# Fitting a nanobody to an N-acetyltransferase

The starting design is a 125-residue nanobody that rests all three of its binding loops on an N-acetyltransferase from Rhodobacterales. Every structure and outcome here comes from computation, not measurement.

Target: MSPRFPEFSRDMRAGEEGAVDDLLTRAYGDASAARVIGDLRRSGLVAGEVVLPYRGTIVGYYALSRMQAPDDLLCVGPMAIDPDWQRAGHGRRLIGLLAEWARLTKQGVIAKGPQGFFLRAGFRSVADDIAIAGPERDLPELRFPAALGR

Starting nanobody: QVQLQESGGGTVQPGGSLKLSCSAAPESARRFVGMGWFRQAPGQEREFVAGIRFLGGSTYYADSVKGRFTISRDNAMNAVYLQMNSVKAEDTAVYYCAAERNAGSPEDPESYDYWGQGTQVTVSS

The predicted pose of the binder on its target:
């Protein structure tokens, strides 16, 4: 039996917002993450949104938003893998591509939250709940977008 | 101060080819999430030509240039290129490079935060 594989990750397309909201709601168990990304889009802070497609559906997602300070860093959030697709390495692979993109383009990307997943995906620890991908740098005091509640 | 530097403009015959380049200093380019090309002919509004998003690599084209122009980026460089093939007289314009800090509508000039000074492309018949 061939295991199923998602398609290559890509930019989210116009019109996919509803499918992303549904994925986030399934993964988080409520609408909180969907409201966060809605607020980020309305405030103009979204730097990019990436989906992991499978046969016309979306089974993975992350957003990047611009940090309030310093403004040359991006931060991850929200992100999700469809519950039916979890624990198969798809999240690590998806975020691993982000970490490699950050390295190749010299773009700093900050993740806040439990560290183990991000470290396995290629981020480096810089504080108890803060990891970074991209070039080595000194970090000033960080200010996240307000919609992320951080 | 962010500066975008266009190069590669010039005179080309109809049916010919030309390659435009646009670059920025690395410290400026770390603020970009995408870049694009716009053009303006005398007496016309500035119009979208092509755009590229860095994170997912998606490319976007105006209908008038699809199949003839290609936008590309070197992953290690903070530069984009516009390959112009099968050029026509109506492609004569000043071509402007632009960069965006955040993902907006790729064809909307108000989505772009930084602009180059422009490079002239002239298609002489």
């Amino acid at each position: 039996m061939s295991p199923r594989f998602p398609e290559f990750s890509r930019d989210m397309r116009a019109g996919e917002e509803g499918a992303v909201d549904d994925l986030l709601t399934r993964a988080y168990g409520d609408a909180s993450a969907a409201r966060v990304i809605g607020d980020l889009r309305r405030s103009g802070l979204v730097a990019g949104e990436v989906v992991l497609p499978y046969r016309g559906t979306i089974v993975g997602y992350y957003a990047l938003s611009r940090m309030q300070a310093p403004d040359d860093l991006l931060c991850v959030g929200p992100m999700a893998i469809d519950p039916d697709w979890q624990r198969a390495g798809h999240g690590r692979r998806l975020i691993g591509l982000l970490a490699e993109w950050a390295r190749l383009t010299k773009q700093g990307v900050i993740a806040k939250g439990p560290q183990g997943f991000f470290l396995r995906a290629g981020f480096r620890s810089v504080a108890d709940d803060i990891a970074i991908a991209g070039p080595e740098r000194d970090l000033p005091e960080l200010r996240f977008p307000a919609a992320l509640g951080r | 101060q962010v500066q975008l530097q266009e190069s590669g403009g010039g005179t080309v015959q109809p049916g010919g080819s030309l390659k435009l380049s646009c670059s920025a200093a690395p410290e400026s380019a770390r603020r970009f999430v995408g870049m694009g090309w716009f053009r303006q002919a005398p007496g016309q509004e500035r119009e979208f030509v092509a755009g590229i998003r860095f994170l997912g690599g998606s490319t976007y084209y105006a209908d008038s240039v699809k199949g003839r122009f290609t936008i590309s980026r070197d992953n290690a460089m903070n530069a984009v290129y516009l390959q112009m093939n099968s050029v026509k007289a109506e492609d004569t314009a000043v071509y402007y490079c632009a960069a965006e800090r955040n993902a907006g509508s790729p064809e909307d000039p108000e989505s772009y935060d930084y602009w180059g000074q422009g490079t002239q492309v002239t298609v002489s018949s």

Numbering is sequential along each chain, with no antibody scheme. CDR1 reaches toward target D71 and D72. CDR2 sets L55 in a hydrophobic patch beside target W101 and hydrogen-bonds to target D11. CDR3 runs along target G44 to V46 and also meets target R66 and D71.

Each variant makes swaps in the current lead, the best nanobody so far.

## Around the three loops

Problem: What does G56->R/N102->T do? The G56 backbone hydrogen-bonds to target D11, while N102 hydrogen-bonds to target G44 and R66 and touches target L45.

Solution: Predicted affinity falls. R56 keeps the backbone bond and lies against target R10, D11 and V50. T102 touches target G44, L45 and V46 without asparagine's hydrogen bonds. Either swap could be responsible.

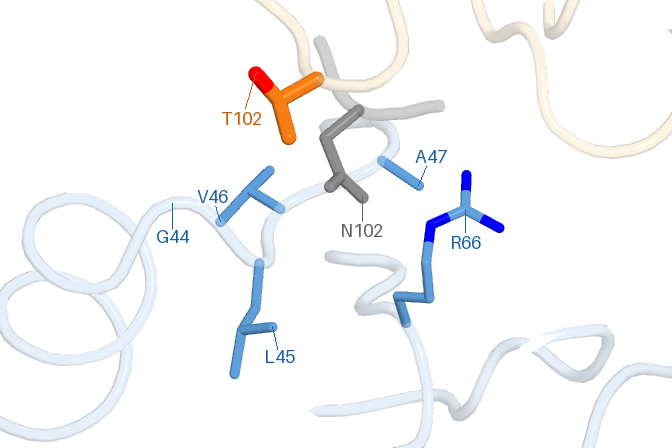
N102->T beside target G44, L45, V46 and R66, with the old side chain gray, the new one orange and target residues blue. The close-ups each come from a single predicted structure, whose polar contacts are dashed; the text follows the consensus of the predictions, so the two can differ.

Problem: A29 has no steady contact with the target. How does A29->I fare?

Solution: Predicted binding is far weaker, with no reliable pose. Alanine's contacts do not explain why.

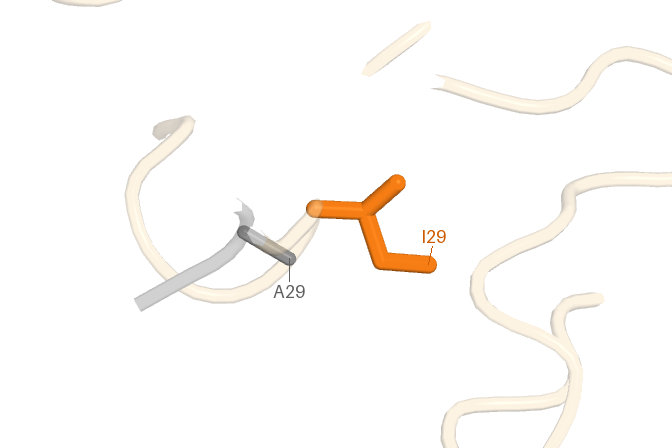
A29->I, with no target residue near enough to draw.

Problem: What about R30->A/R31->N/L55->E/N102->V? R30 touches target K106, R31 forms a salt bridge with target D71, L55 nestles among target G48, V50, Y62, L64 and W101, and N102 bonds to target G44 and R66.

Solution: The modelled interface deteriorates sharply, leaving the pose uncertain. Burying glutamate's charge in a hydrophobic patch is one plausible cost.

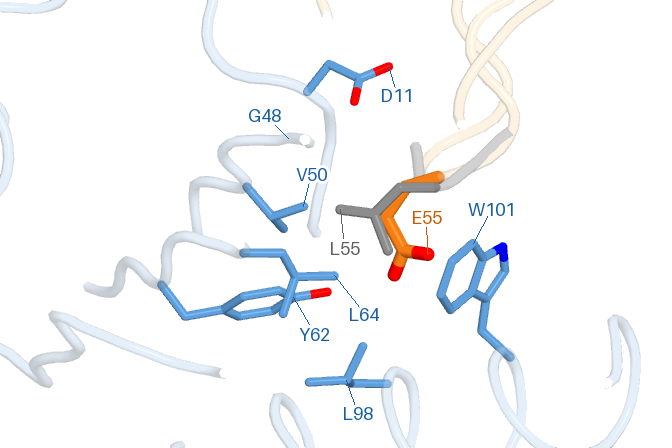
L55->E, overlaid on the earlier pose, near target V50, Y62, L64 and W101.

Problem: F32 only grazes target Q107. What follows from F32->N?

Solution: The swap is computed to be unfavorable. N32 makes no lasting target contact, and a polar side chain may support the loop less well.

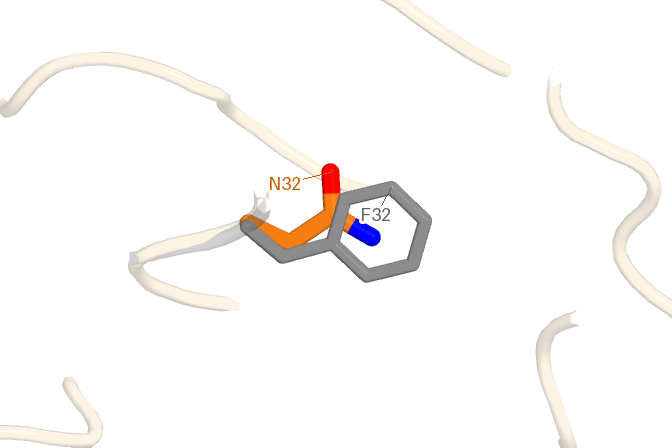
F32->N, with no target residue within drawing range.

Problem: How does R30->A/F54->S/L55->F/A103->V play out? R30 touches target K106 and L55 fills the hydrophobic patch, while the F54 and A103 backbones bond to target W101 and V46, respectively.

Solution: Predicted affinity falls steeply, and no dependable pose emerges. Phenylalanine may crowd leucine's site, though its effect is not isolated.

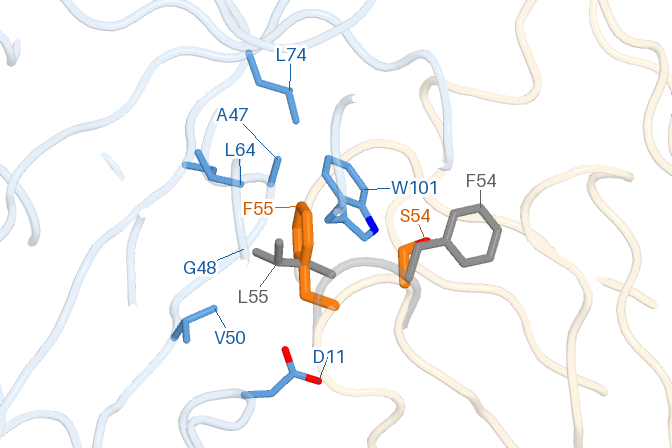
L55->F/F54->S near target V50, L64, L74 and W101.

Problem: What comes of A29->I/R31->Y? A29 has no steady partner, while R31 pairs with target D71, touches target D72 and bonds through its backbone to target R66.

Solution: Predicted binding is much weaker, and the placement is unclear. A29->I alone does similar damage, so this says little about tyrosine.

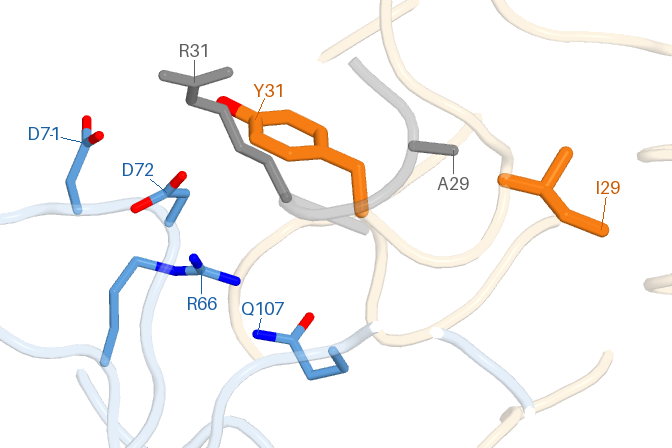
R31->Y/A29->I, overlaid on the earlier pose, with target R66, D71, D72 and Q107.

## The CDR2 and CDR3 contacts

Problem: What does L55->I/G57->Y/S58->D/R101->L change? L55 occupies the hydrophobic patch, G57 brushes target D11, S58 hydrogen-bonds to that aspartate, and R101 meets target R66 and salt-bridges target D71.

Solution: The set is computed to be highly unfavorable, with no trustworthy pose. Possible causes include placing an acid beside target D11 and removing the salt bridge.

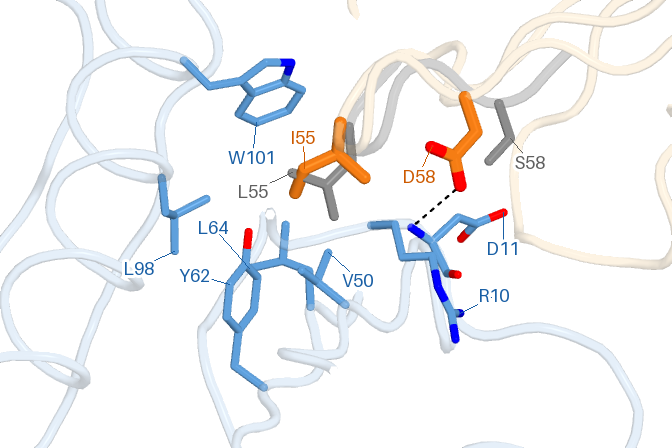
L55->I/S58->D near target D11, V50, L64 and W101.

Problem: The F54 backbone bonds to target W101, and N102 to target G44 and R66. What happens with F54->A/N102->H?

Solution: Predicted affinity falls a long way, and the pose is unresolved. The lost ring may help shape CDR2, or histidine may fit poorly.

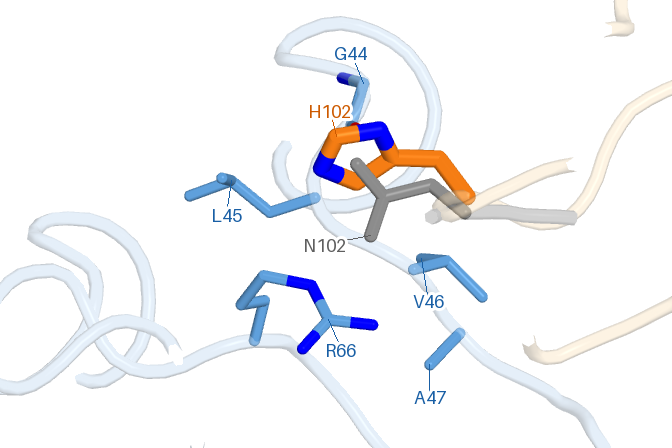
N102->H beside target G44, L45, V46 and R66.

Problem: How does N102->R fare alone, replacing the asparagine that meets target G44, L45 and R66?

Solution: Predicted binding is weaker. R102 still hydrogen-bonds to the target G44 backbone but loses target L45 and R66. A long, positive side chain probably sits awkwardly near the target's arginine.

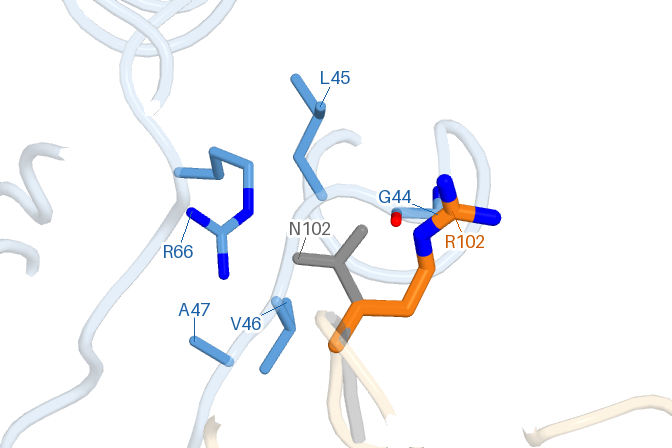
N102->R with target G44, L45 and R66.

Problem: And G56->R alone, where glycine's backbone bonds to target D11?

Solution: The modelled interface deteriorates. R56 keeps that bond and adds packing against target R10, D11 and V50, so lost contacts are not the explanation.

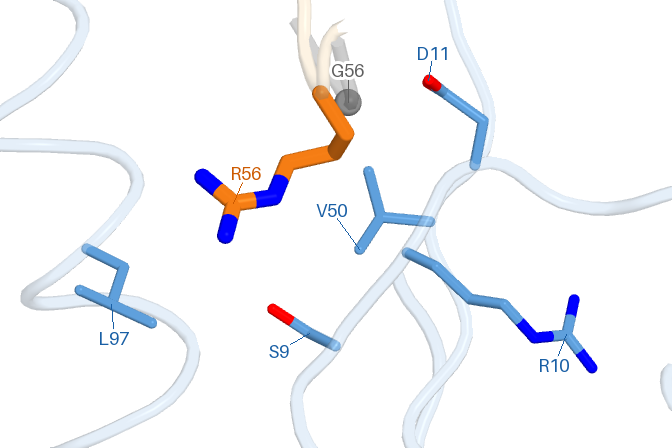
G56->R near target R10, D11 and V50.

## CDR1 and its neighboring loops

Problem: What does F32->I do, given phenylalanine's faint contact with target Q107?

Solution: Predicted affinity rises, and this variant becomes the current lead. I32 only brushes target R66 and Q107, but binder R30 gains a salt bridge with target D72. Isoleucine, hydrophobic unlike the earlier asparagine, may help by repositioning the loop.

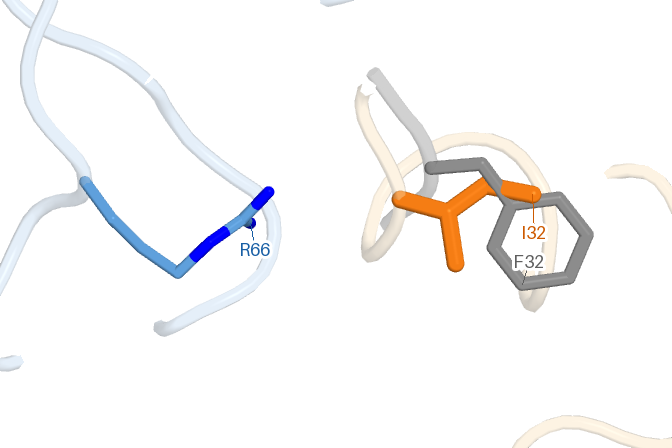
F32->I beside target R66.

Problem: What about R31->E/L55->R/G56->E/A103->L? R31 pairs with target D71, L55 sits in the hydrophobic patch, and the G56 and A103 backbones bond to target D11 and V46.

Solution: The modelled interface deteriorates severely, with no credible pose. Likely liabilities are acids facing target acids and a charge entering the hydrophobic patch.

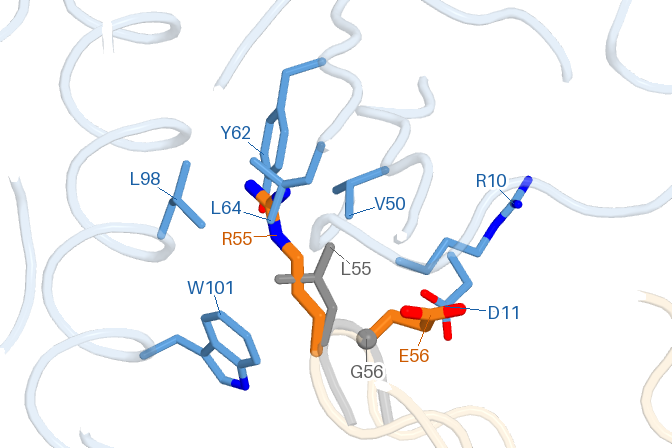
L55->R/G56->E, overlaid on the earlier pose, near target D11, V50, L64 and W101.

Problem: G56 bonds to target D11, and D113 has no steady target partner. What does G56->R/D113->N bring?

Solution: Predicted binding is about the same, and the current lead stays. R56 again lies against target R10, D11 and V50, while N113 finds no partner. The contacts do not show why the earlier penalty is absent.

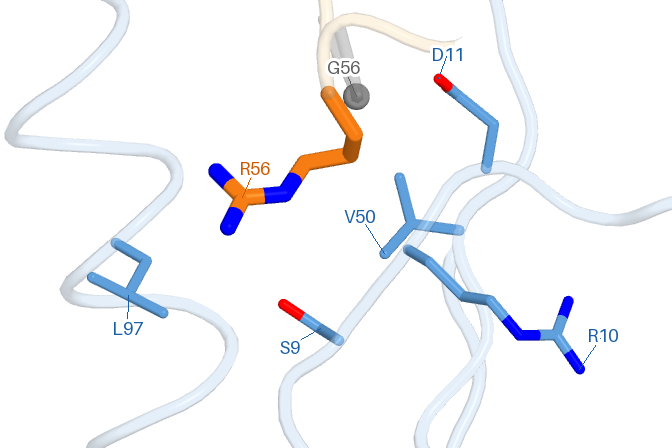
G56->R with target S9, R10, D11 and V50.

Problem: How does R31->Y/N102->T/S105->V/D108->S fare? R31 meets target R66, D71 and D72, and N102 meets target G44, L45 and R66. S105 and D108 make no steady target contact.

Solution: Predicted binding is stronger, and all four swaps carry forward. Y31 trades the salt bridge for packing against target D71 and D72. T102 bonds to the target G44 backbone and touches target L45 and V46, while V105 and S108 remain unengaged.

Binder R30 now rests against target D72, and the A29 and I32 backbones gain hydrogen bonds to target Q107. CDR1 appears to settle more closely, though no single swap can take the credit.

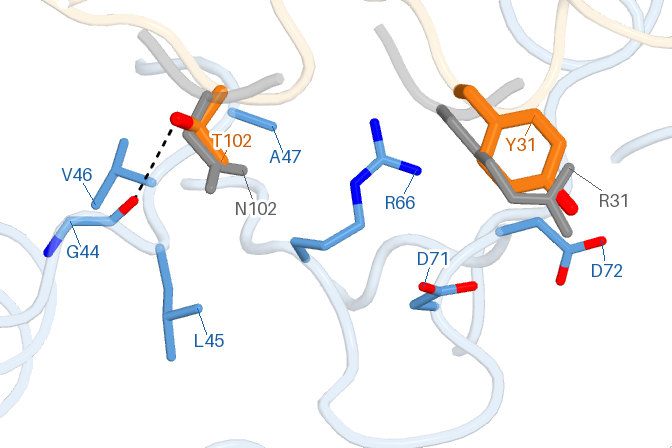
N102->T/R31->Y with target G44, L45, V46, D71 and D72.

## Around target W101 and Q107

Problem: What follows from V33->R/R53->G/F54->W/G56->K? V33 touches target A47 and L74, R53 skims target D11, and the F54 and G56 backbones bond to target W101 and D11.

Solution: Predicted affinity falls sharply, and the nanobody cannot be placed reliably. Arginine in valine's nonpolar site is one suspect among several.

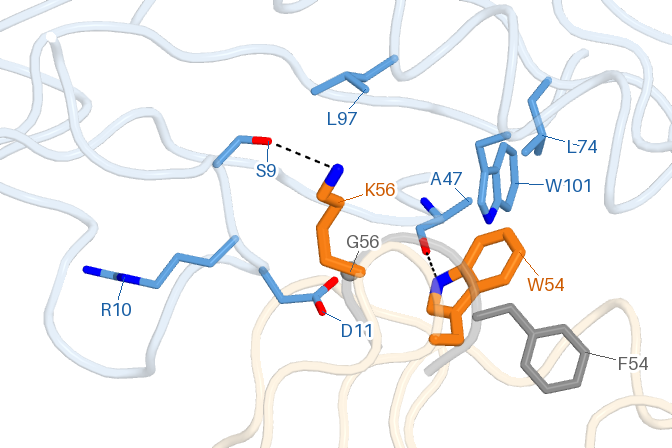
G56->K/F54->W near target D11, L74 and W101.

Problem: The A29 backbone now bonds to target Q107. What does A29->I do here?

Solution: Predicted affinity is essentially unchanged, so the current lead keeps alanine. I29 retains the bond, while binder R30 loses its packing against target D72. The contrast with the earlier result suggests that this swap's cost depends on the surrounding sequence.

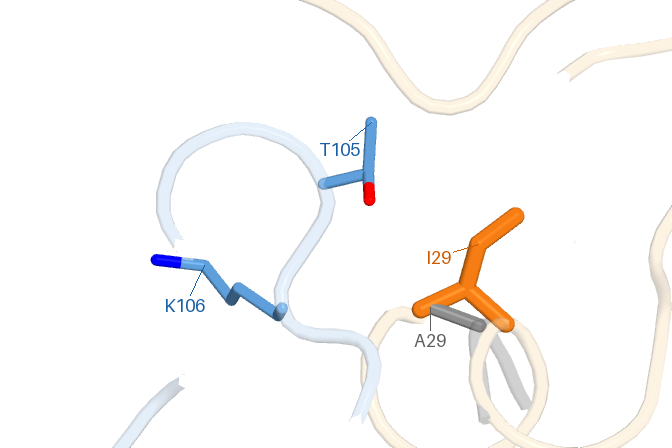
A29->I beside target T105 and K106.

Problem: V33 lies against target A47 and L74, and D113 has no steady target contact. What comes of V33->M/D113->N?

Solution: The pair is computed to be favorable and joins the current lead. M33 keeps valine's partners and also reaches target W101, while N113 stays unengaged. Binder R53 gains packing against target D11, although R101 loses packing against target D71 and T102 loses its bond to target G44. Methionine's longer, flexible chain plausibly fills the nonpolar site better, but it is not tested alone.

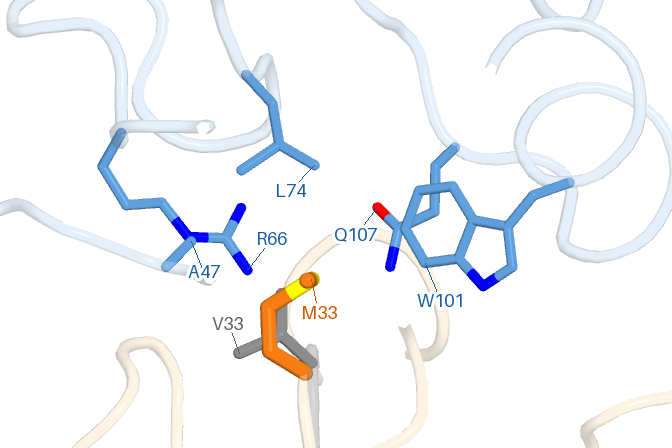
V33->M among target A47, L74 and W101.

Problem: What does Y31->R/M33->V/T102->G/V105->S do? Y31 meets target R66 and D72, M33 touches target A47, L74 and W101, and T102 touches target L45 and V46. V105 has no steady partner.

Solution: Predicted binding is far weaker. R31 regains its salt bridge with target D71, but V33 touches only target A47, and G102 merely skims target G44 and V46. Binder A29 and R30 lose backbone bonds to target Q107 and R66, and R30 loses packing against target D72. The restored charge pair apparently cannot offset the looser fit.

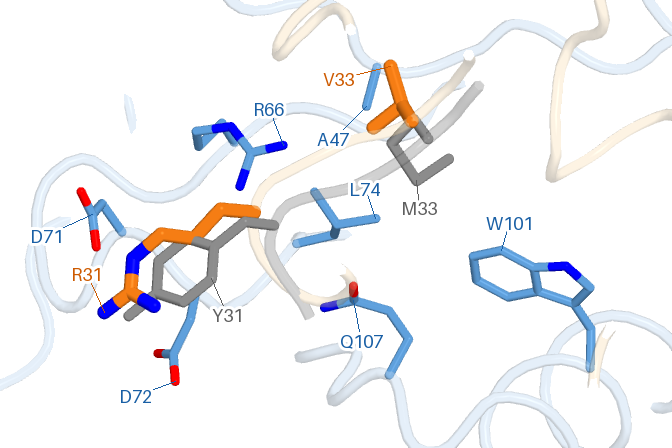
M33->V/Y31->R with target A47, D71, D72, L74 and W101.

## What this target wants

The best design carries R31->Y/F32->I/V33->M/N102->T/S105->V/D108->S/D113->N. Its predicted binding is far stronger than the starting design's, and its interface is modelled with confidence.

Final nanobody: QVQLQESGGGTVQPGGSLKLSCSAAPESARYIMGMGWFRQAPGQEREFVAGIRFLGGSTYYADSVKGRFTISRDNAMNAVYLQMNSVKAEDTAVYYCAAERTAGVPESPESYNYWGQGTQVTVSS

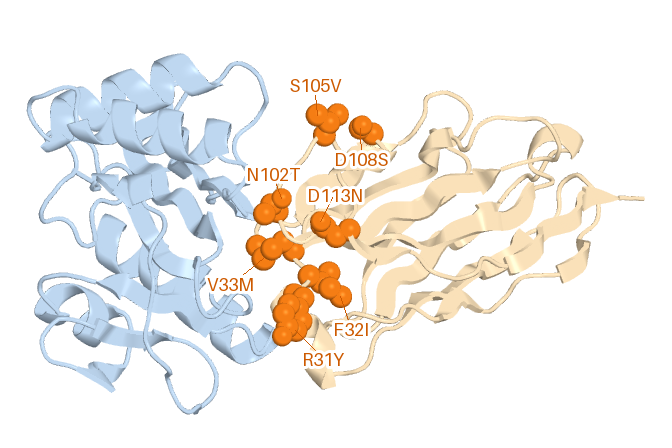
The final complex, with the target pale blue, the binder pale orange and side chains that differ from the start as orange spheres.

The predictions favor a hydrophobic center: binder L55 against target V50, L64 and W101, and binder M33 against target A47, L74 and W101. Around it, hydrogen bonds tie binder G56 through S58 to target D11, the CDR1 backbone to target R66 and Q107, and the F54 and A103 backbones to target W101 and V46.

At the edges, they favor binder R30 and R101 opposite target D72 and D71, along with isoleucine at 32, the only swap that helps in isolation. An aromatic Y31 and a compact T102 do well as part of a group.

The predictions argue against asparagine at binder position 32 and arginine at 102, and show no gain from arginine at 56. With less certainty, since these swaps come in groups, they also disfavor replacing L55 or F54, putting charge in the hydrophobic center, and pointing acids at target D11 or D71.